# Side-chain swaps in a minibinder against a type I restriction endonuclease S subunit

The target is the bacterial type I restriction endonuclease subunit S.

Target sequence: MRKLFADNLRKVRQAGGISQERLAELAGLRRTYIGSADRGERNISIDNIERIATALGLKPVDLVGRNKEC

Starting binder: SKSALELAQEIFQLMREMFQLKIEGRSPEARRRYEEKRRRAKELADELYRRLRREGNREAIRILRRLMRVAFKNAVAAFNLIEKLIELLRAQ

A model of the two together, with the target as the first chain:
């Protein structure tokens, strides 16, 4: 979950053009929390997964699930 | 006329703008701008599809079709697919 979440979060945030600072502001989290989450260096609580997903207009499953299209 | 790569890059930029509009607001004006960009993106995707068919680019067509299936269902998958499509077109 940690690595898959981090990969999904980093990719969608970067592709969508949302800075770590802006996401932290939208989610009500510290920028350093978002930075470590982006890099897969932090365990992410279920509550914070939902905060981040809501801030990006996504469902939690979009961030924690596999998004490979084969 | 624009190249396949240029069309894909424009679609990506519209996807990014639509993503930001969805995050920033739910006002009637934001919804109108979102729908305008959605319509433009569909026009470009149709043009890209026709271009790729004429060129016989089956791999790019496969990616574009998958993108169209998920574009409004899963933004993470959609961004992954448009980036993959751009990288493929750059390499050709």
């Amino acid at each position: 979950m940690r690595k898959l979440f981090a990969d999904n979060l980093r990719k969608v945030r970067q592709a969508g053009g949302i800075s770590q600072e802006r996401l932290a502001e939208l989610a009500g989290l510290r920028r350093t929390y978002i930075g470590s989450a982006d890099r897969g260096e932090r365990n992410i609580s279920i509550d914070n997964i939902e905060r981040i997903a809501t801030a990006l207009g996504l469902k939690p499953v979009d961030l924690v699930g596999r998004n490979k299209e084969c | 006329s624009k190249s396949a790569l240029e069309l894909a890059q424009e679609i990506f930029q519209l996807m990014r703008e639509m993503f930001q509009l969805k995050i920033e607001g739910r006002s009637p004006e934001a919804r109108r701008r979102y729908e305008e960009k959605r319509r433009r993106a569909k026009e470009l995707a149709d043009e890209l599809y026709r271009r790729l068919r004429r060129e016989g680019n089956r791999e790019a067509i496969r990616i574009l079709r998958r993108l169209m299936r998920v574009a409004f269902k899963n933004a993470v998958a959609a961004f992954n697919l448009i980036e993959k499509l751009i990288e493929l077109l750059r390499a050709q």

All structures and binding effects described here are computed predictions, and none has been measured.

## Design 1: N80Q

The swap N80Q comes out ahead of the starting binder in the prediction. On binder helix 4, N80 only grazes target K11 and N67, whereas Q80 packs against target K11 and C70. The extra methylene probably gives the amide side chain the reach it needs.

Nearby contacts shift too. Binder V70, A77 and L81 gain packing with target E69, N67 and C70, respectively, while binder R66 stops packing against target C70 and binder V76 against target N67. N80Q is carried forward.

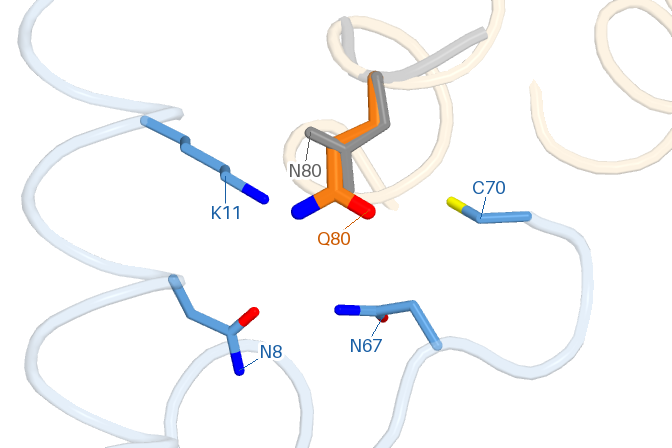
N80Q, with the old side chain in gray, the new one in orange, and target N8, K11, N67 and C70 in blue. Throughout, dashed lines are the polar contacts of just the one model drawn; the text follows the consensus of the predictions, so the two can differ.

## Design 2: V76S and K84V

Together, V76S and K84V fall far behind the best design so far in the prediction. Both sit on helix 4. Binder V76 rests against target N8, V12 and D62; serine keeps only V12 of these and adds a hydrogen bond to target N67. Binder K84 brushes target C70, while V84 has no lasting contact. The lost nonpolar bulk at position 76 is a plausible cause, but the swaps are not tested separately.

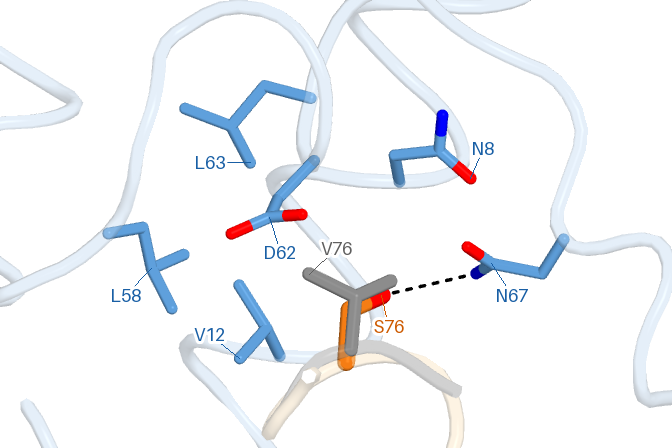
V76S with target N8, V12, L58, D62, L63 and N67.

## Design 3: R16L and R66Q

The pair R16L and R66Q is predicted to be very harmful. Beforehand, binder R16 on helix 1 hydrogen-bonds to the backbone of target A15 and lies against target G16, while binder R66 on helix 3 scarcely reaches target E69. The variant cannot be placed reliably on the target, so its contacts are unknown. Leucine's side chain cannot donate a hydrogen bond, which may contribute, though either swap could be responsible.

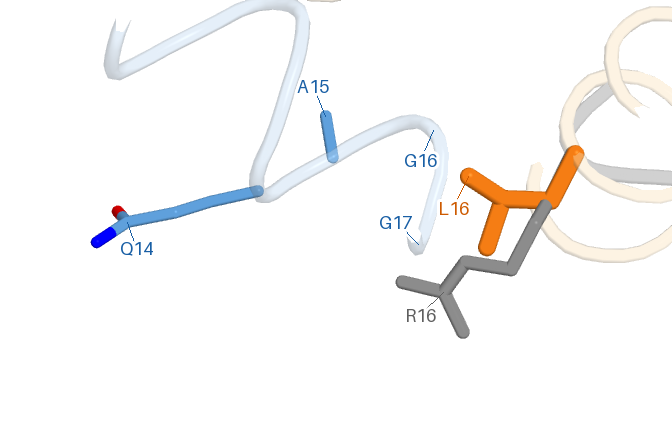
R16L, laid onto the earlier design's pose, with target Q14, A15, G16 and G17.

## Design 4: I23Y and V76W

With I23Y and V76W, the binder comes out far behind in the prediction. Binder I23 on helix 1 normally meets a hydrophobic patch formed by target I18, L26 and L56, and binder V76 fits against target N8, V12 and D62. No dependable complex emerges after the swaps. Aromatic rings may be too large for sites that accommodate compact, branched side chains, although the blame cannot be assigned to either one.

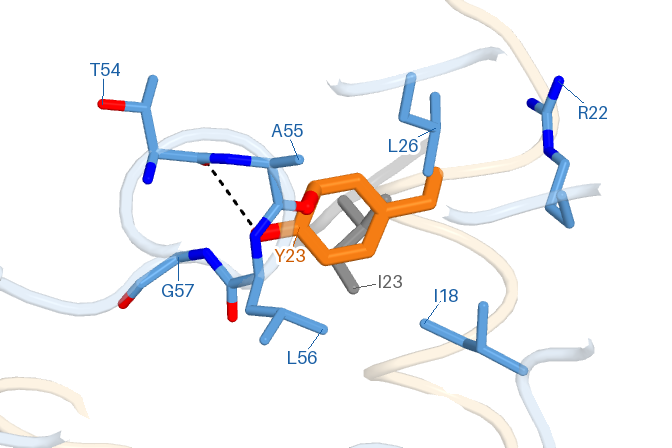
I23Y with target residues including I18, L26, A55 and L56.

## Design 5: V76M and F79M

The modelled effect of V76M with F79M is strongly harmful. On helix 4, binder V76 and F79 both contact target V12, and F79 also covers target A15 and G16. With methionines there, the binder's position becomes uncertain. Since methionine is also hydrophobic, the result suggests that shape or rigidity matters at one or both positions.

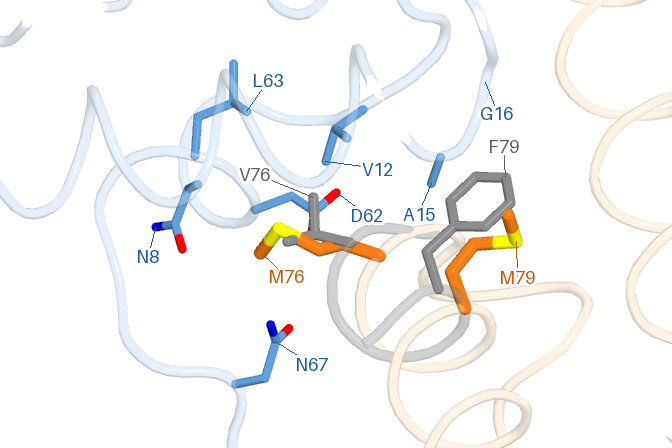
V76M and F79M with target residues including N8, V12, A15, G16 and D62.

## Design 6: R58E

R58E is predicted to be harmless, with no clear benefit. Neither arginine nor glutamate at this helix 3 position keeps contact with the target, which probably explains why reversing the charge matters so little. The swap is not retained.

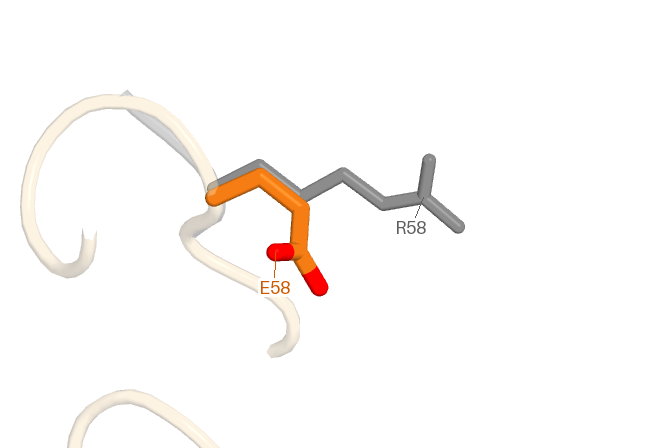
R58E, with no target residue close enough to draw.

## Design 7: Q13R

In the prediction, Q13R finishes about level with the best design so far. Although binder helix 1 supplies part of the interface, position 13 makes no persistent target contact before or after. The added positive charge apparently finds no partner, and the binder keeps Q13.

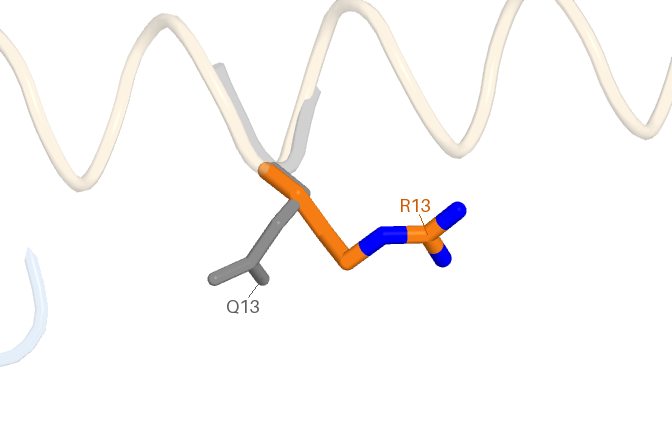
Q13R, with no target residue within drawing range.

## Design 8: A77L

A77L comes out behind in the prediction. Both alanine and leucine at this helix 4 position pack against target N67, and binder V76 now does so too. However, packing disappears between binder V70 and target E69, binder N74 and target D62, and binder Q80 and target K11. The larger side chain seems to nudge its neighbours away from their partners.

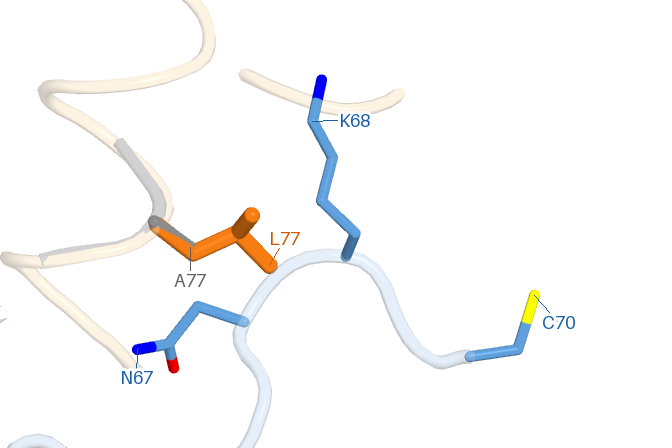
A77L with target N67, K68 and C70.

## Design 9: R16Q

On its own, R16Q is predicted to be harmful. Glutamine preserves the hydrogen bond from binder helix 1 to the backbone of target A15 but loses the packing against target G16. Binder N74 also stops packing against target D62. The hydrogen bond therefore appears to be only part of arginine's contribution, and its length or charge may also count.

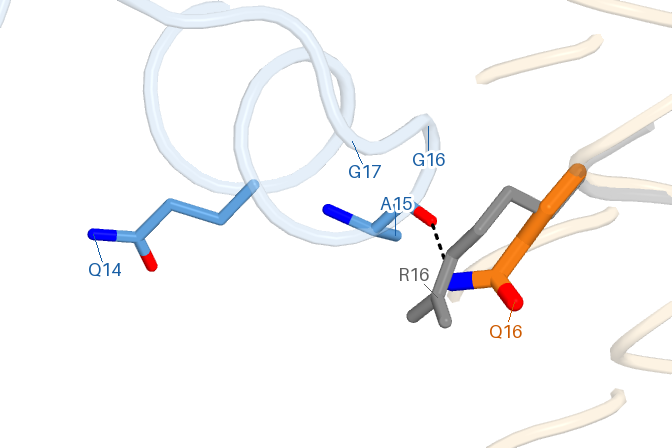
R16Q with target Q14, A15, G16 and G17.

## Design 10: K42R and K84R

Combining K42R and K84R leaves the prediction essentially unchanged. Binder position 42 on helix 2 has no stable target contact with either residue. On helix 4, R84 turns lysine's light touch on target C70 into a hydrogen bond to its backbone, while binder N74 loses packing with target D62. The gain and loss may offset each other. Neither swap is kept.

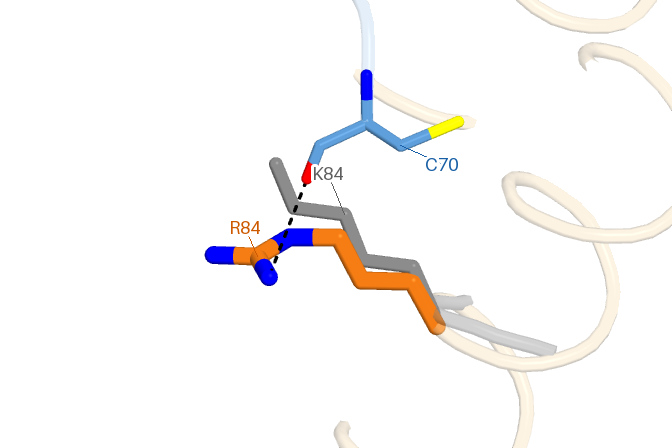
K84R with target C70.

## Design 11: A41V

A41V is predicted to be helpful. The position lies on binder helix 2, and neither residue makes a steady contact with the target. Elsewhere, binder V76 gains packing against target L58. The larger valine might adjust how the binder's helices sit together, but direct contacts do not explain the gain. A41V joins N80Q in the best design so far.

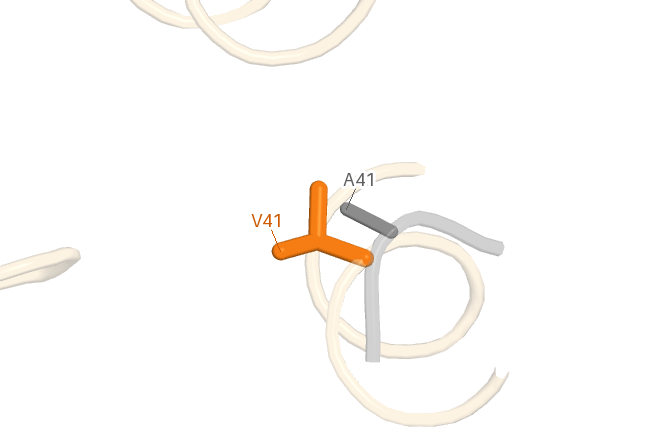
A41V, with no target residue near enough to show.

## Design 12: F79K

F79K puts the binder far behind in the prediction. The phenylalanine on helix 4 lies across target V12, A15 and G16, whereas the lysine variant has no trustworthy placement. These small, uncharged target residues offer a surface suited to a flat ring and no countercharge for lysine. This single swap suggests that the nonpolar cover provided by binder F79 is important to the interface.

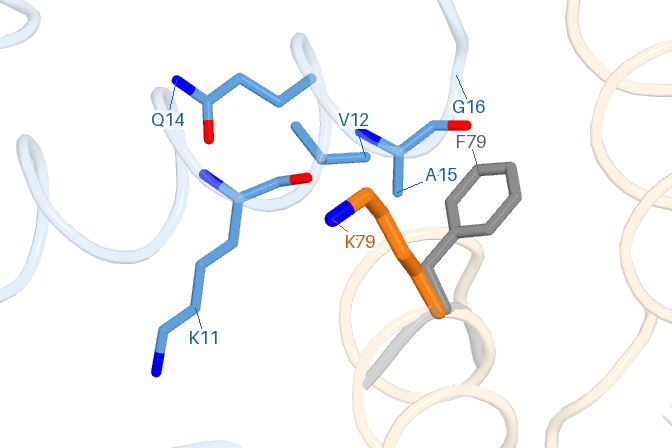
F79K, laid onto the earlier design's pose, with target K11, V12, Q14, A15 and G16.

## Design 13: Q20H and E83I

The design carrying Q20H and E83I comes out ahead in the prediction. On binder helix 1, H20 retains glutamine's hydrogen bond to the backbone of target G16 and adds packing against target I18. On helix 4, I83 only skims target A15, as E83 does.

Histidine's combination of polar nitrogens and a flat ring is a reasonable explanation, but removing a negative charge at the interface's edge could also help. Both swaps are carried forward alongside A41V and N80Q.

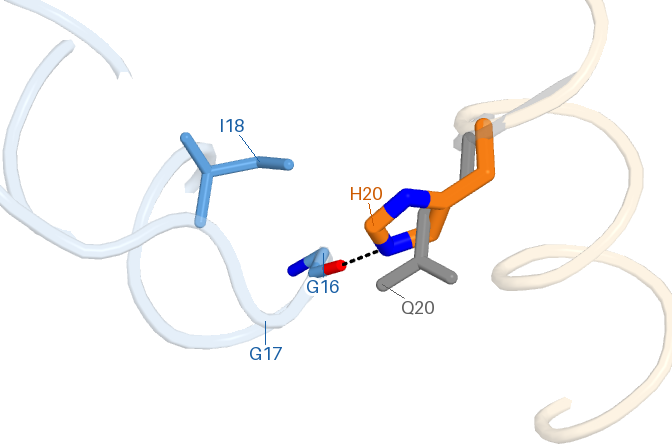
Q20H with target G16, G17 and I18.

## Design 14: R16P and Q80M

Introducing R16P and Q80M is predicted to be severely harmful. In the best design so far, binder R16 makes only glancing contact with target A15 and G16, while binder Q80 packs against target K11 and C70. The variant yields no reliable bound arrangement. Proline lacks a backbone NH and could distort helix 1, while methionine removes a polar amide from helix 4. Their effects cannot be separated here.

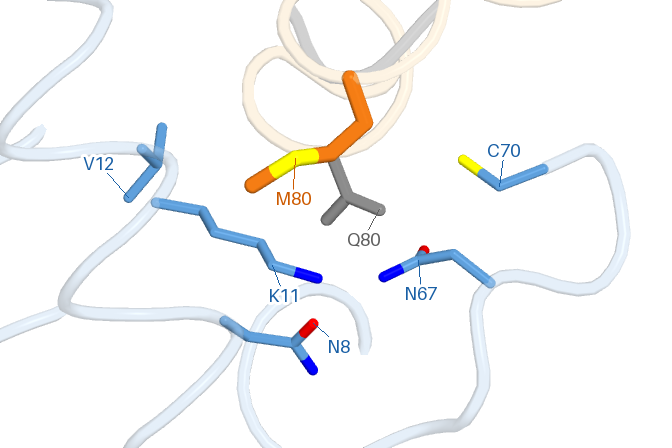
Q80M, laid onto the earlier design's pose, with target N8, K11, V12, N67 and C70.

## Design 15: E24K and L81A

The prediction places E24K with L81A far behind the best design so far. Binder position 24 on helix 1 has no sustained target contact with either charge. On helix 4, L81 lies against target E69 and C70, and alanine loses both.

Binder V70 also loses its packing with target E69, and binder N74 loses its hydrogen bond and packing with target D62, although binder V76 gains target N67. These changes point toward the missing leucine bulk, without ruling out an effect of E24K.

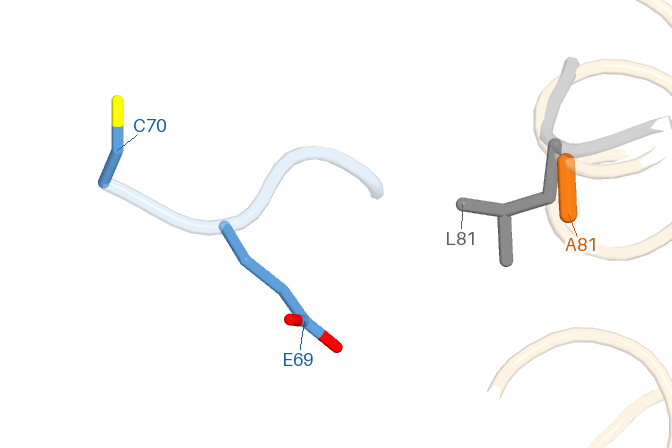
L81A with target E69 and C70.

## Design 16: N74S

The computed effect of N74S is harmful. From the loop between binder helices 3 and 4, N74 hydrogen-bonds to target D62 and N67 and packs against that aspartate. Serine hardly reaches either, so it is probably too short to bridge them. Target E69 also exchanges packing with binder L81 for packing with binder R69.

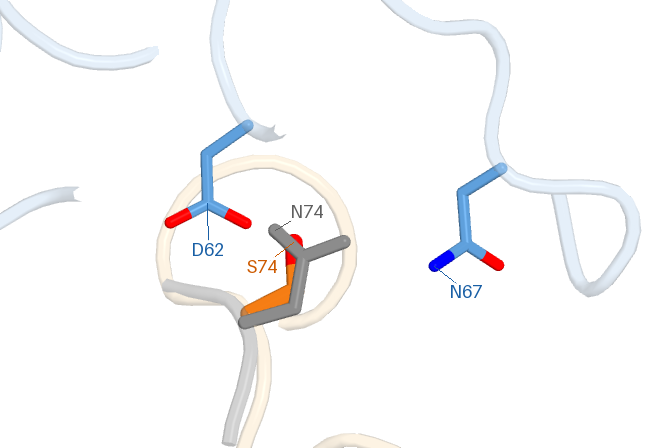
N74S with target D62 and N67.

## Design 17: V70H

V70H comes out behind in the prediction. Valine on binder helix 3 rests against target E69, while histidine holds no regular target contact. The hydrogen bond from binder N74 to target D62 also disappears, as does the packing of binder L81 against target E69. The larger, more polar ring may fit poorly and unsettle the surrounding contacts.

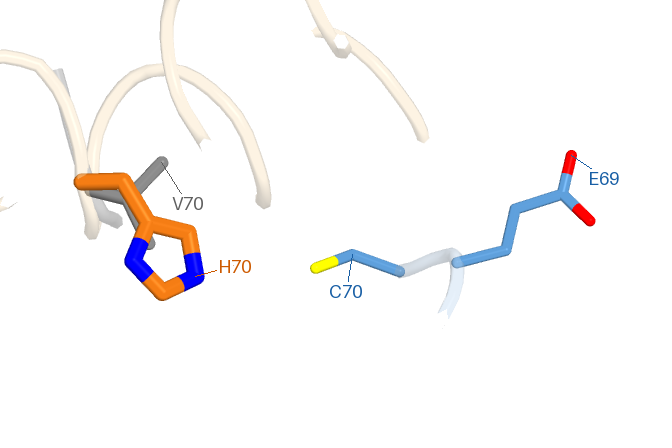
V70H with target E69 and C70.

## Final design: Q20H, A41V, N80Q and E83I

Design 13 is the best overall. It comes out far ahead of the starting binder in the prediction, and its interface is modelled with confidence.

Final binder: SKSALELAQEIFQLMREMFHLKIEGRSPEARRRYEEKRRRVKELADELYRRLRREGNREAIRILRRLMRVAFKNAVAAFQLIIKLIELLRAQ

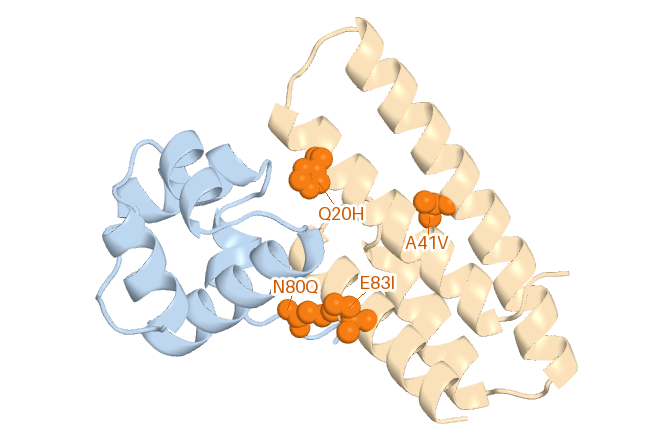
The whole final complex, with the target in pale blue, the binder in pale orange and the side chains changed from the start as orange spheres.

## What this target wants from a binder

The predictions favor closely fitting nonpolar side chains on binder helices 1 and 4. Binder F19 covers target V12, G16, I18 and L56, although no swap tests it, and binder I23 meets target I18, L26 and L56. A compact valine at binder position 76 fits against target N8, V12, L58 and D62, while an aromatic ring at 79 covers target V12, A15 and G16.

Around this core, they favor polar residues with enough reach: histidine at binder position 20 for target G16 and I18, asparagine at 74 for target D62 and N67, and glutamine at 80 for target K11 and C70. Arginine is preferred to glutamine at binder position 16, though its final contacts are light. Along the target's C-terminal tail, binder V70, A77 and L81 supply the packing. Binder V41 appears to help indirectly, while H20 and I83 are supported only as a pair.

The single swaps argue against lysine at binder position 79, shorter side chains at 16 or 74, and bulkier ones at 70 or 77. Paired swaps suggest, less directly, avoiding tyrosine at 23, a different size or shape at 76, proline in helix 1 and a trimmed side chain at 81. Charge changes at binder positions 13 and 58, which have no steady target contact, bring no predicted benefit.